# Nanobody substitutions against a LytTR family regulator

The target is a LytTR family transcriptional regulator from Spirosoma, possibly a single domain of it.

Target sequence: MQARPGAGVRHQIEPDSVIAVTADGNYSYIHLINGERLYVSRTLSWFTQRWPELLRIHKHALINPGFINQYQLKMGKRPIGHVVMKTNLRLEVSRRRIREVETFLGQQS

Starting nanobody, numbered sequentially rather than by an antibody scheme: QLQLVESGGGLVQAGGSMRLSCAASRNIVNYMMGWHRQAPGKQRELVAKILRGLIFYADSVKGRFTISRDNTKNTVYLQMNSLKVEDTAVYYCAAQLGPRTPVYWGQGTQVTVSS

The predicted pose of the binder on its target:
């Protein structure tokens, strides 16, 4: 269920303007490059199919890797990582996804 | 579908410089663009890749090679300085939209570094 109307939701949202999508139950926040945050009644899985350029970094988070400001991934026995987006949004990289994230952003091809 | 065409390869003396270009058939702003190389008898290896301002270099080329892009021309470049004989390879341009999408490859361009 849509929580409230947002001016940007009814307009065409291009992935070029999306920095991240974060989960809130069966709903999601779309974080835009302009700092605006939209609330929509779609799950992260729906967004991964619609916007294949988004990178799943956590069960609760997709990011647009083109808008990463910086990231840190510590590999090893207990891997840990995070990304900081251009809007200073900091998001954790889950242990389950950290190898895939390192492969896409790092030296694996 | 995305087509990639490399150019700029050739013969160069060790210590020299060369710039490779990769022209894409469509907008590449959201693609992870990369250069790979394959020497005879070796596996293809990543050289450099770029996604907007996010850049990665293989250790073997760090400080000598520079990847860049011009989105208005849909073109990616690899500036290769201080070339060594071991840089001799076929260089391939690659593009990938996301981790679960196909990788598009160019046909390759030969770089030969002579001592």
């Amino acid at each position: 269920m849509q929580a409230r109307p947002g001016a940007g939701v009814r307009h065409q949202i291009e992935p070029d303007s999306v920095i991240a999508v974060t989960a809130d139950g069966n709903y999601s926040y779309i974080h835009l490059i302009n700092g605006e945050r939209l609330y929509v009644s779609r799950t992260l899985s729906w967004f991964t199919q619609r916007w294949p350029e988004l990178l799943r970094i956590h069960k609760h988070a997709l990011i647009n890797p083109g808008f990463i400001n910086q990231y840190q991934l510590k590999m090893g026995k207990r891997p840990i990582g995070h990304v900081v987006m251009k809007t200073n949004l900091r998001l954790e990289v889950s242990r389950r996804r950290i190898r895939e994230v390192e492969t896409f952003l790092g030296q694996q091809s | 579908q995305l087509q990639l065409v490399e150019s700029g390869g050739g013969l160069v003396q060790a210590g020299g410089s060369m710039r490779l270009s990769c022209a894409a058939s469509r907008n590449i702003v959201n693609y992870m663009m990369g250069w790979h190389r394959q020497a005879p008898g070796k596996q293809r290896e990543l050289v450099a890749k770029i996604l907007r301002g996010l850049i990665f270099y293989a250790d073997s080329v760090k400080g000598r090679f520079t990847i860049s892009r011009d989105n208005t021309k849909n073109t990616v470049y690899l500036q290769m300085n201080s070339l060594k004989v071991e840089d001799t390879a076929v260089y391939y341009c690659a593009a990938q939209l996301g981790p679960r999408t196909p990788v598009y490859w160019g046909q390759g361009t030969q770089v030969t570094v002579s001592s």

Every structure and binding effect described here is computed, and none is measured.

Variant 1. The binder's Met32, in CDR1, rests against target Phe104. Is it true that M32V would leave binding unaffected? Result: No, predicted binding drops sharply, and no reliable complex emerges. Valine is short and branched, so it probably cannot reach the aromatic ring as the long, flexible methionine does.

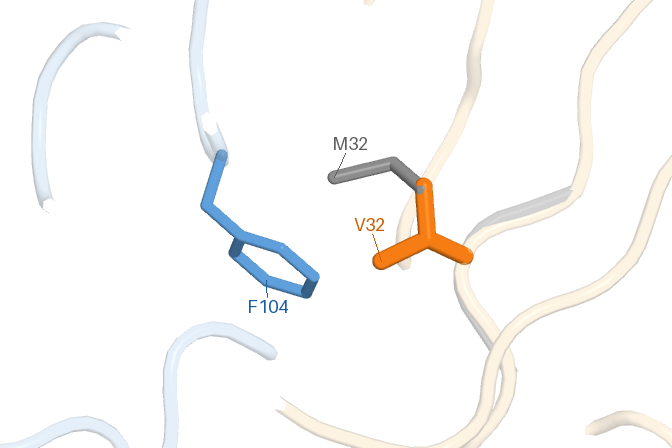
M32V is overlaid on the parent pose near target Phe104, with the old side chain gray, the new one orange and target residues blue. In every panel, a dashed line is a polar contact in that particular model; the discussion ignores those that don't recur across predictions.

Variant 2. In CDR2, the binder's Lys49 hydrogen-bonds to the backbone of target Thr103, Phe104 and Gly106, and lies against that glycine. Does binding rise after K49F? Result: No, it is predicted to fall steeply, leaving the nanobody's placement uncertain. A phenyl ring cannot donate hydrogen bonds as the lysine amine does, which likely explains the loss.

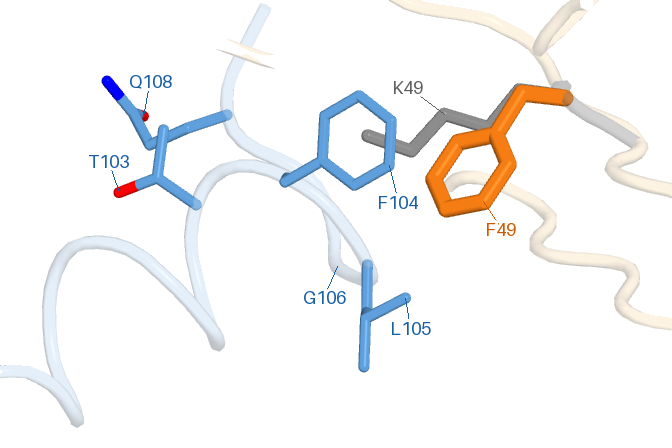
K49F is overlaid on the parent pose beside target Thr103, Phe104 and Gly106.

Variant 3. The binder's Gly98, in CDR3, only grazes target Pro52, Glu53 and Phe104. Does G98D tend to improve or spoil binding? Result: It spoils predicted binding badly, and no dependable pose is found. Aspartate may be repelled by target Glu53, or the loop may have no room for a side chain here.

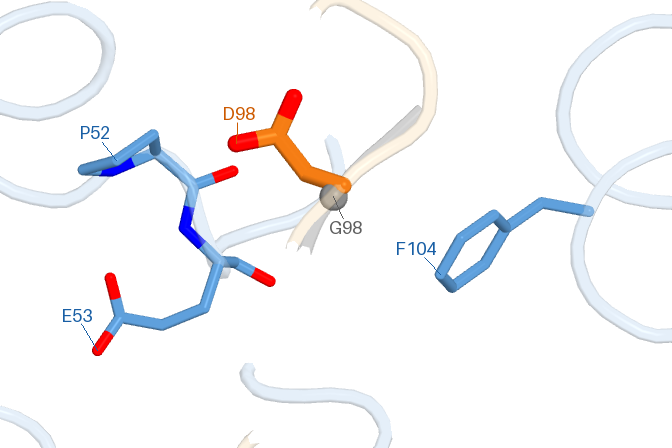
G98D is overlaid on the parent pose near target Pro52, Glu53 and Phe104.

Variant 4. G98K puts a positive charge at the same binder position, where glycine skims target Glu53 and nearby residues. Is the binder improved? Result: It appears not; computed binding worsens greatly, again without a trustworthy pose. Since both charges fail, glycine's small size or backbone freedom is a likelier explanation than repulsion alone.

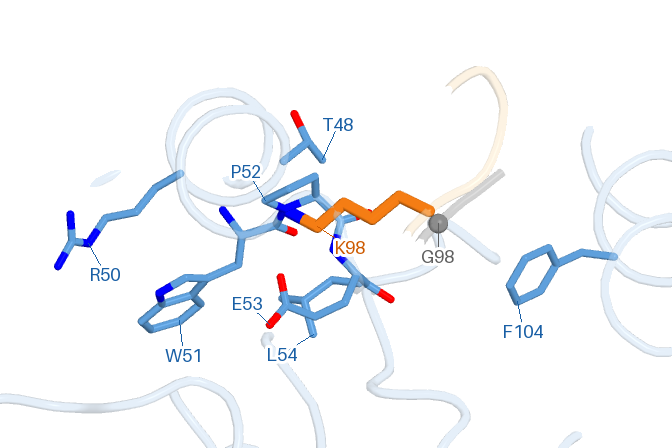
G98K is overlaid on the parent pose among target residues including Trp51, Pro52, Glu53 and Phe104.

Variant 5. The binder's Val29, in CDR1, makes no consistent contact with the target. In the computational model, does V29H tighten or loosen the complex? Result: It tightens the modelled complex, and V29H enters the parent sequence. The histidine brushes target Asp16. A larger, polar side chain may suit this spot, but so faint a contact does not fully explain the gain.

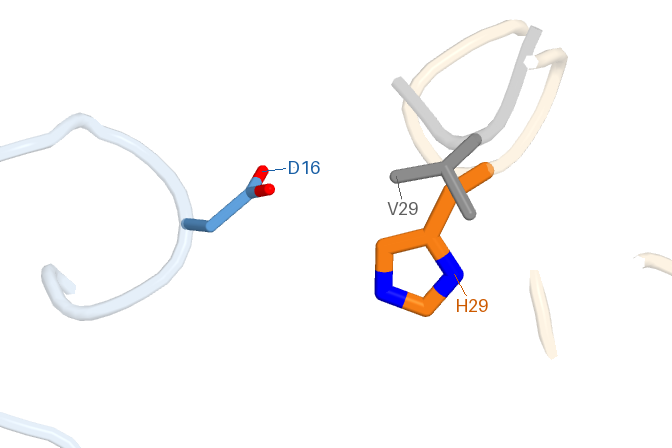
V29H is shown beside target Asp16.

Variant 6. In this parent sequence, the binder's CDR2 residue Arg52 lies against target Gly66 and Phe67. What is the binding consequence of R52F? Result: Greatly reduced predicted binding, with no convincing arrangement of the two proteins. Although an aromatic neighbor is available, a rigid ring apparently cannot replace arginine's reach and charge near the target's acidic Asp16.

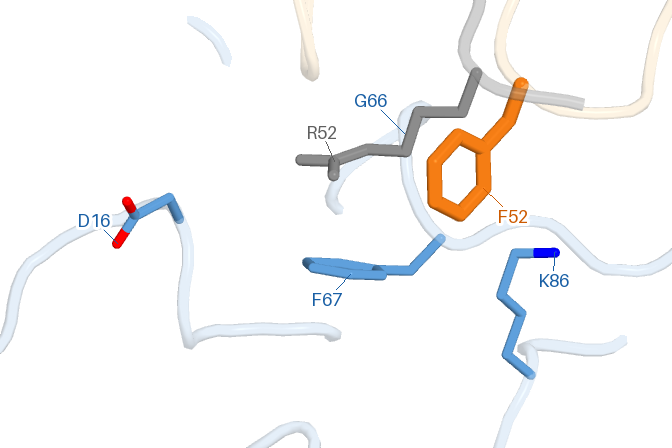
R52F is shown with target Asp16, Gly66, Phe67 and Lys86.

Variant 7. The binder's Lys49 now hydrogen-bonds to the backbone of target Thr103, Phe104, Gly106 and Gln108, and touches Leu105 and Gly106. Is it true that K49F would leave binding unaffected with V29H present? Result: No, predicted binding again drops steeply, and the pose is unreliable. The same loss in both backgrounds suggests that these backbone hydrogen bonds anchor the nanobody.

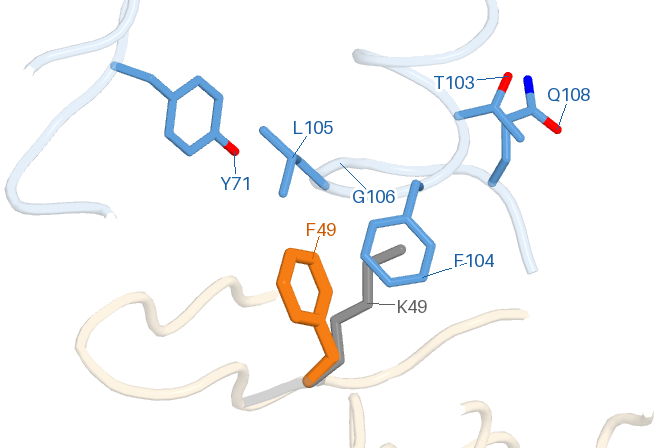
K49F is overlaid on the parent pose near target Tyr71, Thr103 to Gly106, and Gln108.

Variant 8. The binder's Leu51, in CDR2, sits against Pro65 and Gly66 in a target loop. Does binding rise after L51N? Result: No, it falls in the prediction. Asparagine hardly reaches either residue. Elsewhere, binder Leu46 loses contact with target Gln107, and binder Arg100 loses its salt bridge to target Glu100. A polar amide probably covers the proline ring and adjacent backbone less well than nonpolar leucine.

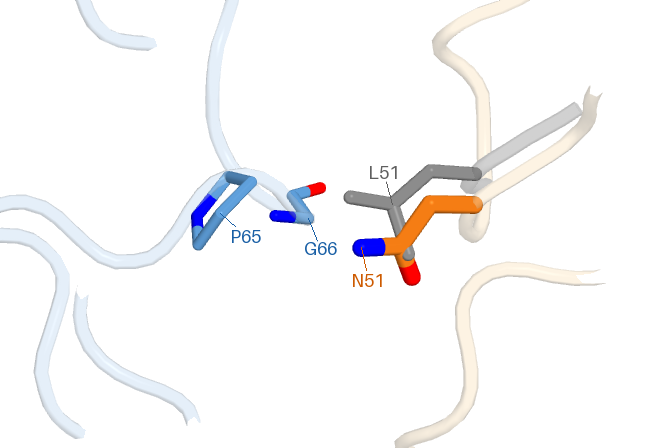
L51N is shown with target Pro65 and Gly66.

Variant 9. R52M places a flexible, uncharged chain where the binder's arginine meets target Gly66 and Phe67. Does it tend to improve or spoil binding? Result: It spoils modelled binding severely. Methionine keeps the contact with target Gly66 but not Phe67, and binder Asn30 loses its hydrogen bond to target Asp16. Flexibility alone seems insufficient, and arginine's charged tip may help organize this region.

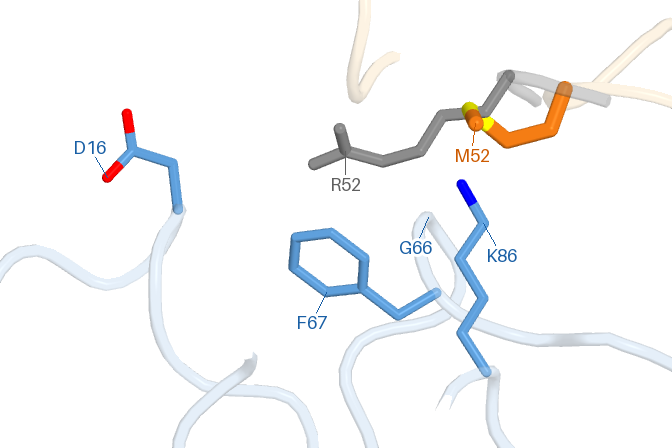
R52M is shown with target Asp16, Gly66, Phe67 and Lys86.

Variant 10. The binder's Leu54, in CDR2, nestles against target Ile68 and Tyr71. Is the binder improved by L54F? Result: It appears so; predicted binding increases, and L54F joins V29H in the parent sequence. Phenylalanine keeps both contacts and also reaches target Leu105. Binder Leu46 parts from target Gln107, and binder Lys49 loses its hydrogen bond and packing with target Gly106, but fuller coverage of the hydrophobic patch seems to outweigh those losses.

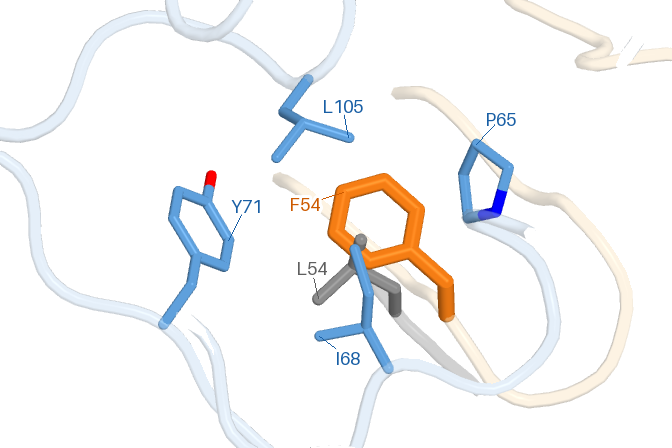
L54F is shown with target Pro65, Ile68, Tyr71 and Leu105.

Variant 11. The binder's new Phe54 spans target Ile68, Tyr71 and Leu105. Does F54Q tighten or loosen the modelled complex? Result: It loosens it greatly in the prediction. Glutamine forms a hydrogen bond to the backbone of target Ile68 but gives up the nonpolar packing. That is likely a poor trade, since water can supply a similar bond.

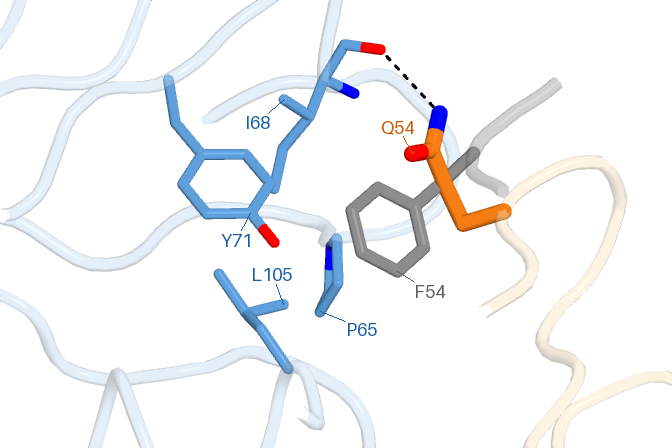
F54Q is shown with target Pro65, Ile68, Tyr71 and Leu105.

Variant 12. In CDR3, the binder's Leu97 leans on target Glu53. What does L97E mean for binding? Result: Much weaker predicted binding, with no well-defined pose. Leucine can lie along a glutamate's carbon chain without a charge penalty, whereas a second glutamate probably repels it.

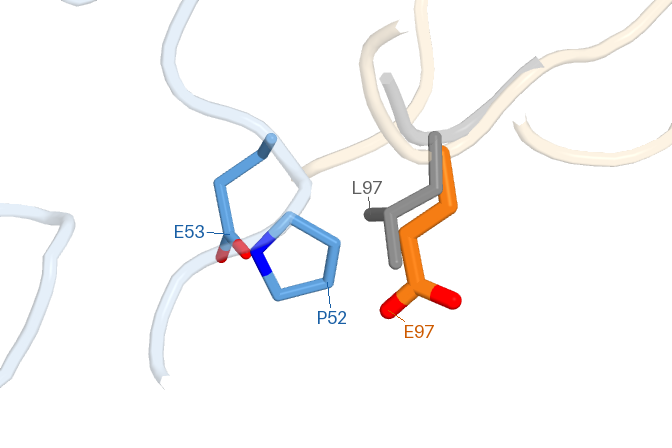
L97E is overlaid on the parent pose near target Pro52 and Glu53.

Variant 13. The binder's Gly53, in CDR2, makes only glancing contact with target Gly66. Is it true that G53H would leave binding unaffected? Result: Yes, predicted binding is essentially unaffected, so the parent sequence keeps glycine. The histidine's backbone hydrogen-bonds to that of target Gly66, and the residue settles against target Phe67 and Lys86. These added contacts bring no clear benefit, perhaps because shedding water or adjusting the loop offsets them.

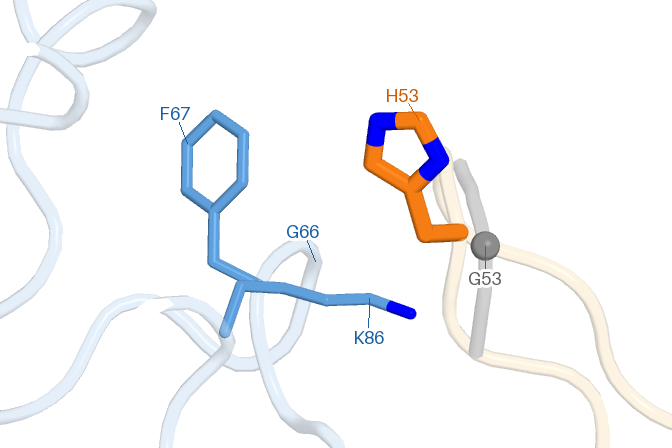
G53H is shown with target Gly66, Phe67 and Lys86.

Variant 14. The binder's Arg100, in CDR3, forms a salt bridge with Glu100 on a target helix. Does binding rise after R100K? Result: No, computed binding stays about flat, and arginine is retained. Lysine makes the same salt bridge, suggesting that either positive side chain serves here.

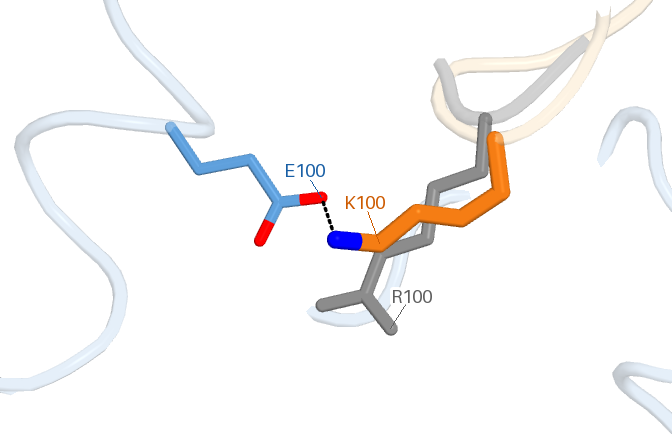
R100K is shown with target Glu100.

Variant 15. In the current parent sequence, binder Arg52 forms a salt bridge with target Asp16 while lying against Gly66 and Phe67. Does R52E tend to improve or spoil binding? Result: It spoils predicted binding heavily, and no credible pose remains. Reversing the charge likely turns attraction to target Asp16 into repulsion. Together with the phenylalanine and methionine variants, this points to a need for a long, positive side chain.

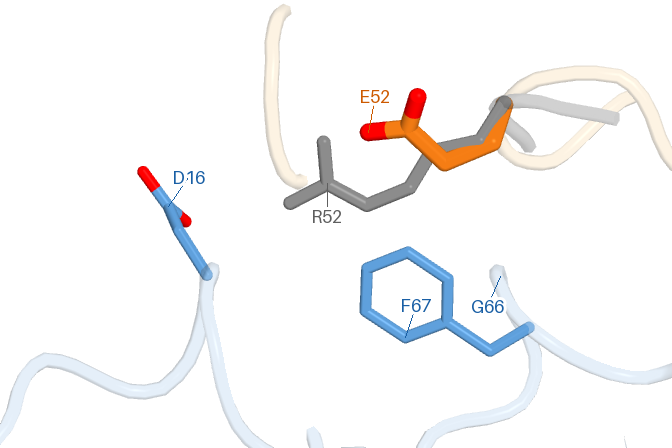
R52E is overlaid on the parent pose near target Asp16, Gly66 and Phe67.

Variant 16. The binder's His29 now hydrogen-bonds to target Asp16. Is the binder improved by H29I? Result: It appears not; predicted binding hardly changes, and histidine stays. Isoleucine has no lasting target contact, so the hydrogen bond seems dispensable. Both residues are larger than the original valine, which may matter for the loop's shape, but the contacts do not settle why V29H helps.

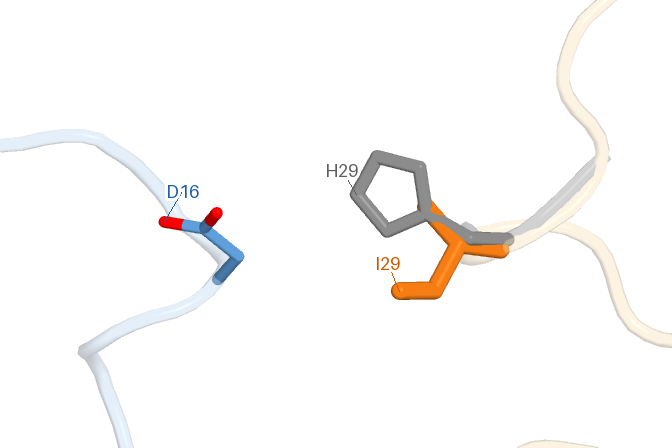
H29I is shown beside target Asp16.

The best design carries V29H and L54F. Its modelled interface is confident, and it is predicted to bind far better than the starting nanobody.

Final sequence: QLQLVESGGGLVQAGGSMRLSCAASRNIHNYMMGWHRQAPGKQRELVAKILRGFIFYADSVKGRFTISRDNTKNTVYLQMNSLKVEDTAVYYCAAQLGPRTPVYWGQGTQVTVSS

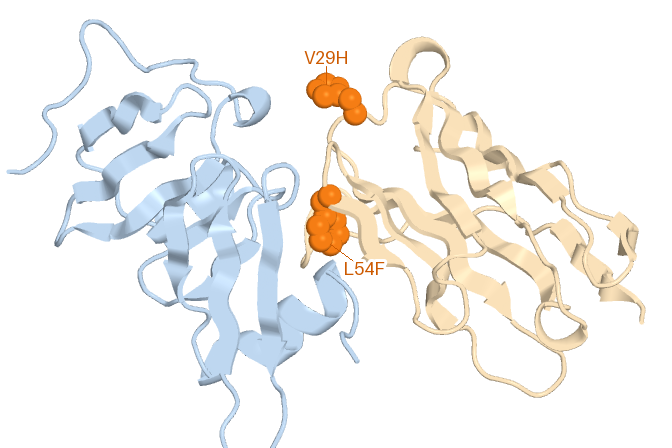
The whole final complex shows the target in pale blue and the binder in pale orange, with the side chains changed by V29H and L54F as orange spheres.

The predictions favor a binder that covers the target's nonpolar surfaces. At binder position 54, facing target Ile68, Tyr71 and Leu105, phenylalanine does better than leucine and far better than glutamine. Binder Leu51 suits target Pro65 and Gly66, and the long Met32 side chain of the binder suits target Phe104. Binder Phe56 and Pro99 also pack against the target, though no variant tests them.

The predictions also favor two positive anchors on the binder: Lys49 for the backbone of target Thr103 and Phe104, and Arg52 for target Asp16 and the Gly66–Phe67 loop. There is more freedom at binder positions 29 (histidine or isoleucine), 53 (glycine or histidine) and 100 (arginine or lysine). The binder changes predicted to hurt are a shorter side chain at 32, polar amides at 51 or 54, loss of the positive side chains at 49 or 52, an acid at 97, and a charged residue in place of Gly98.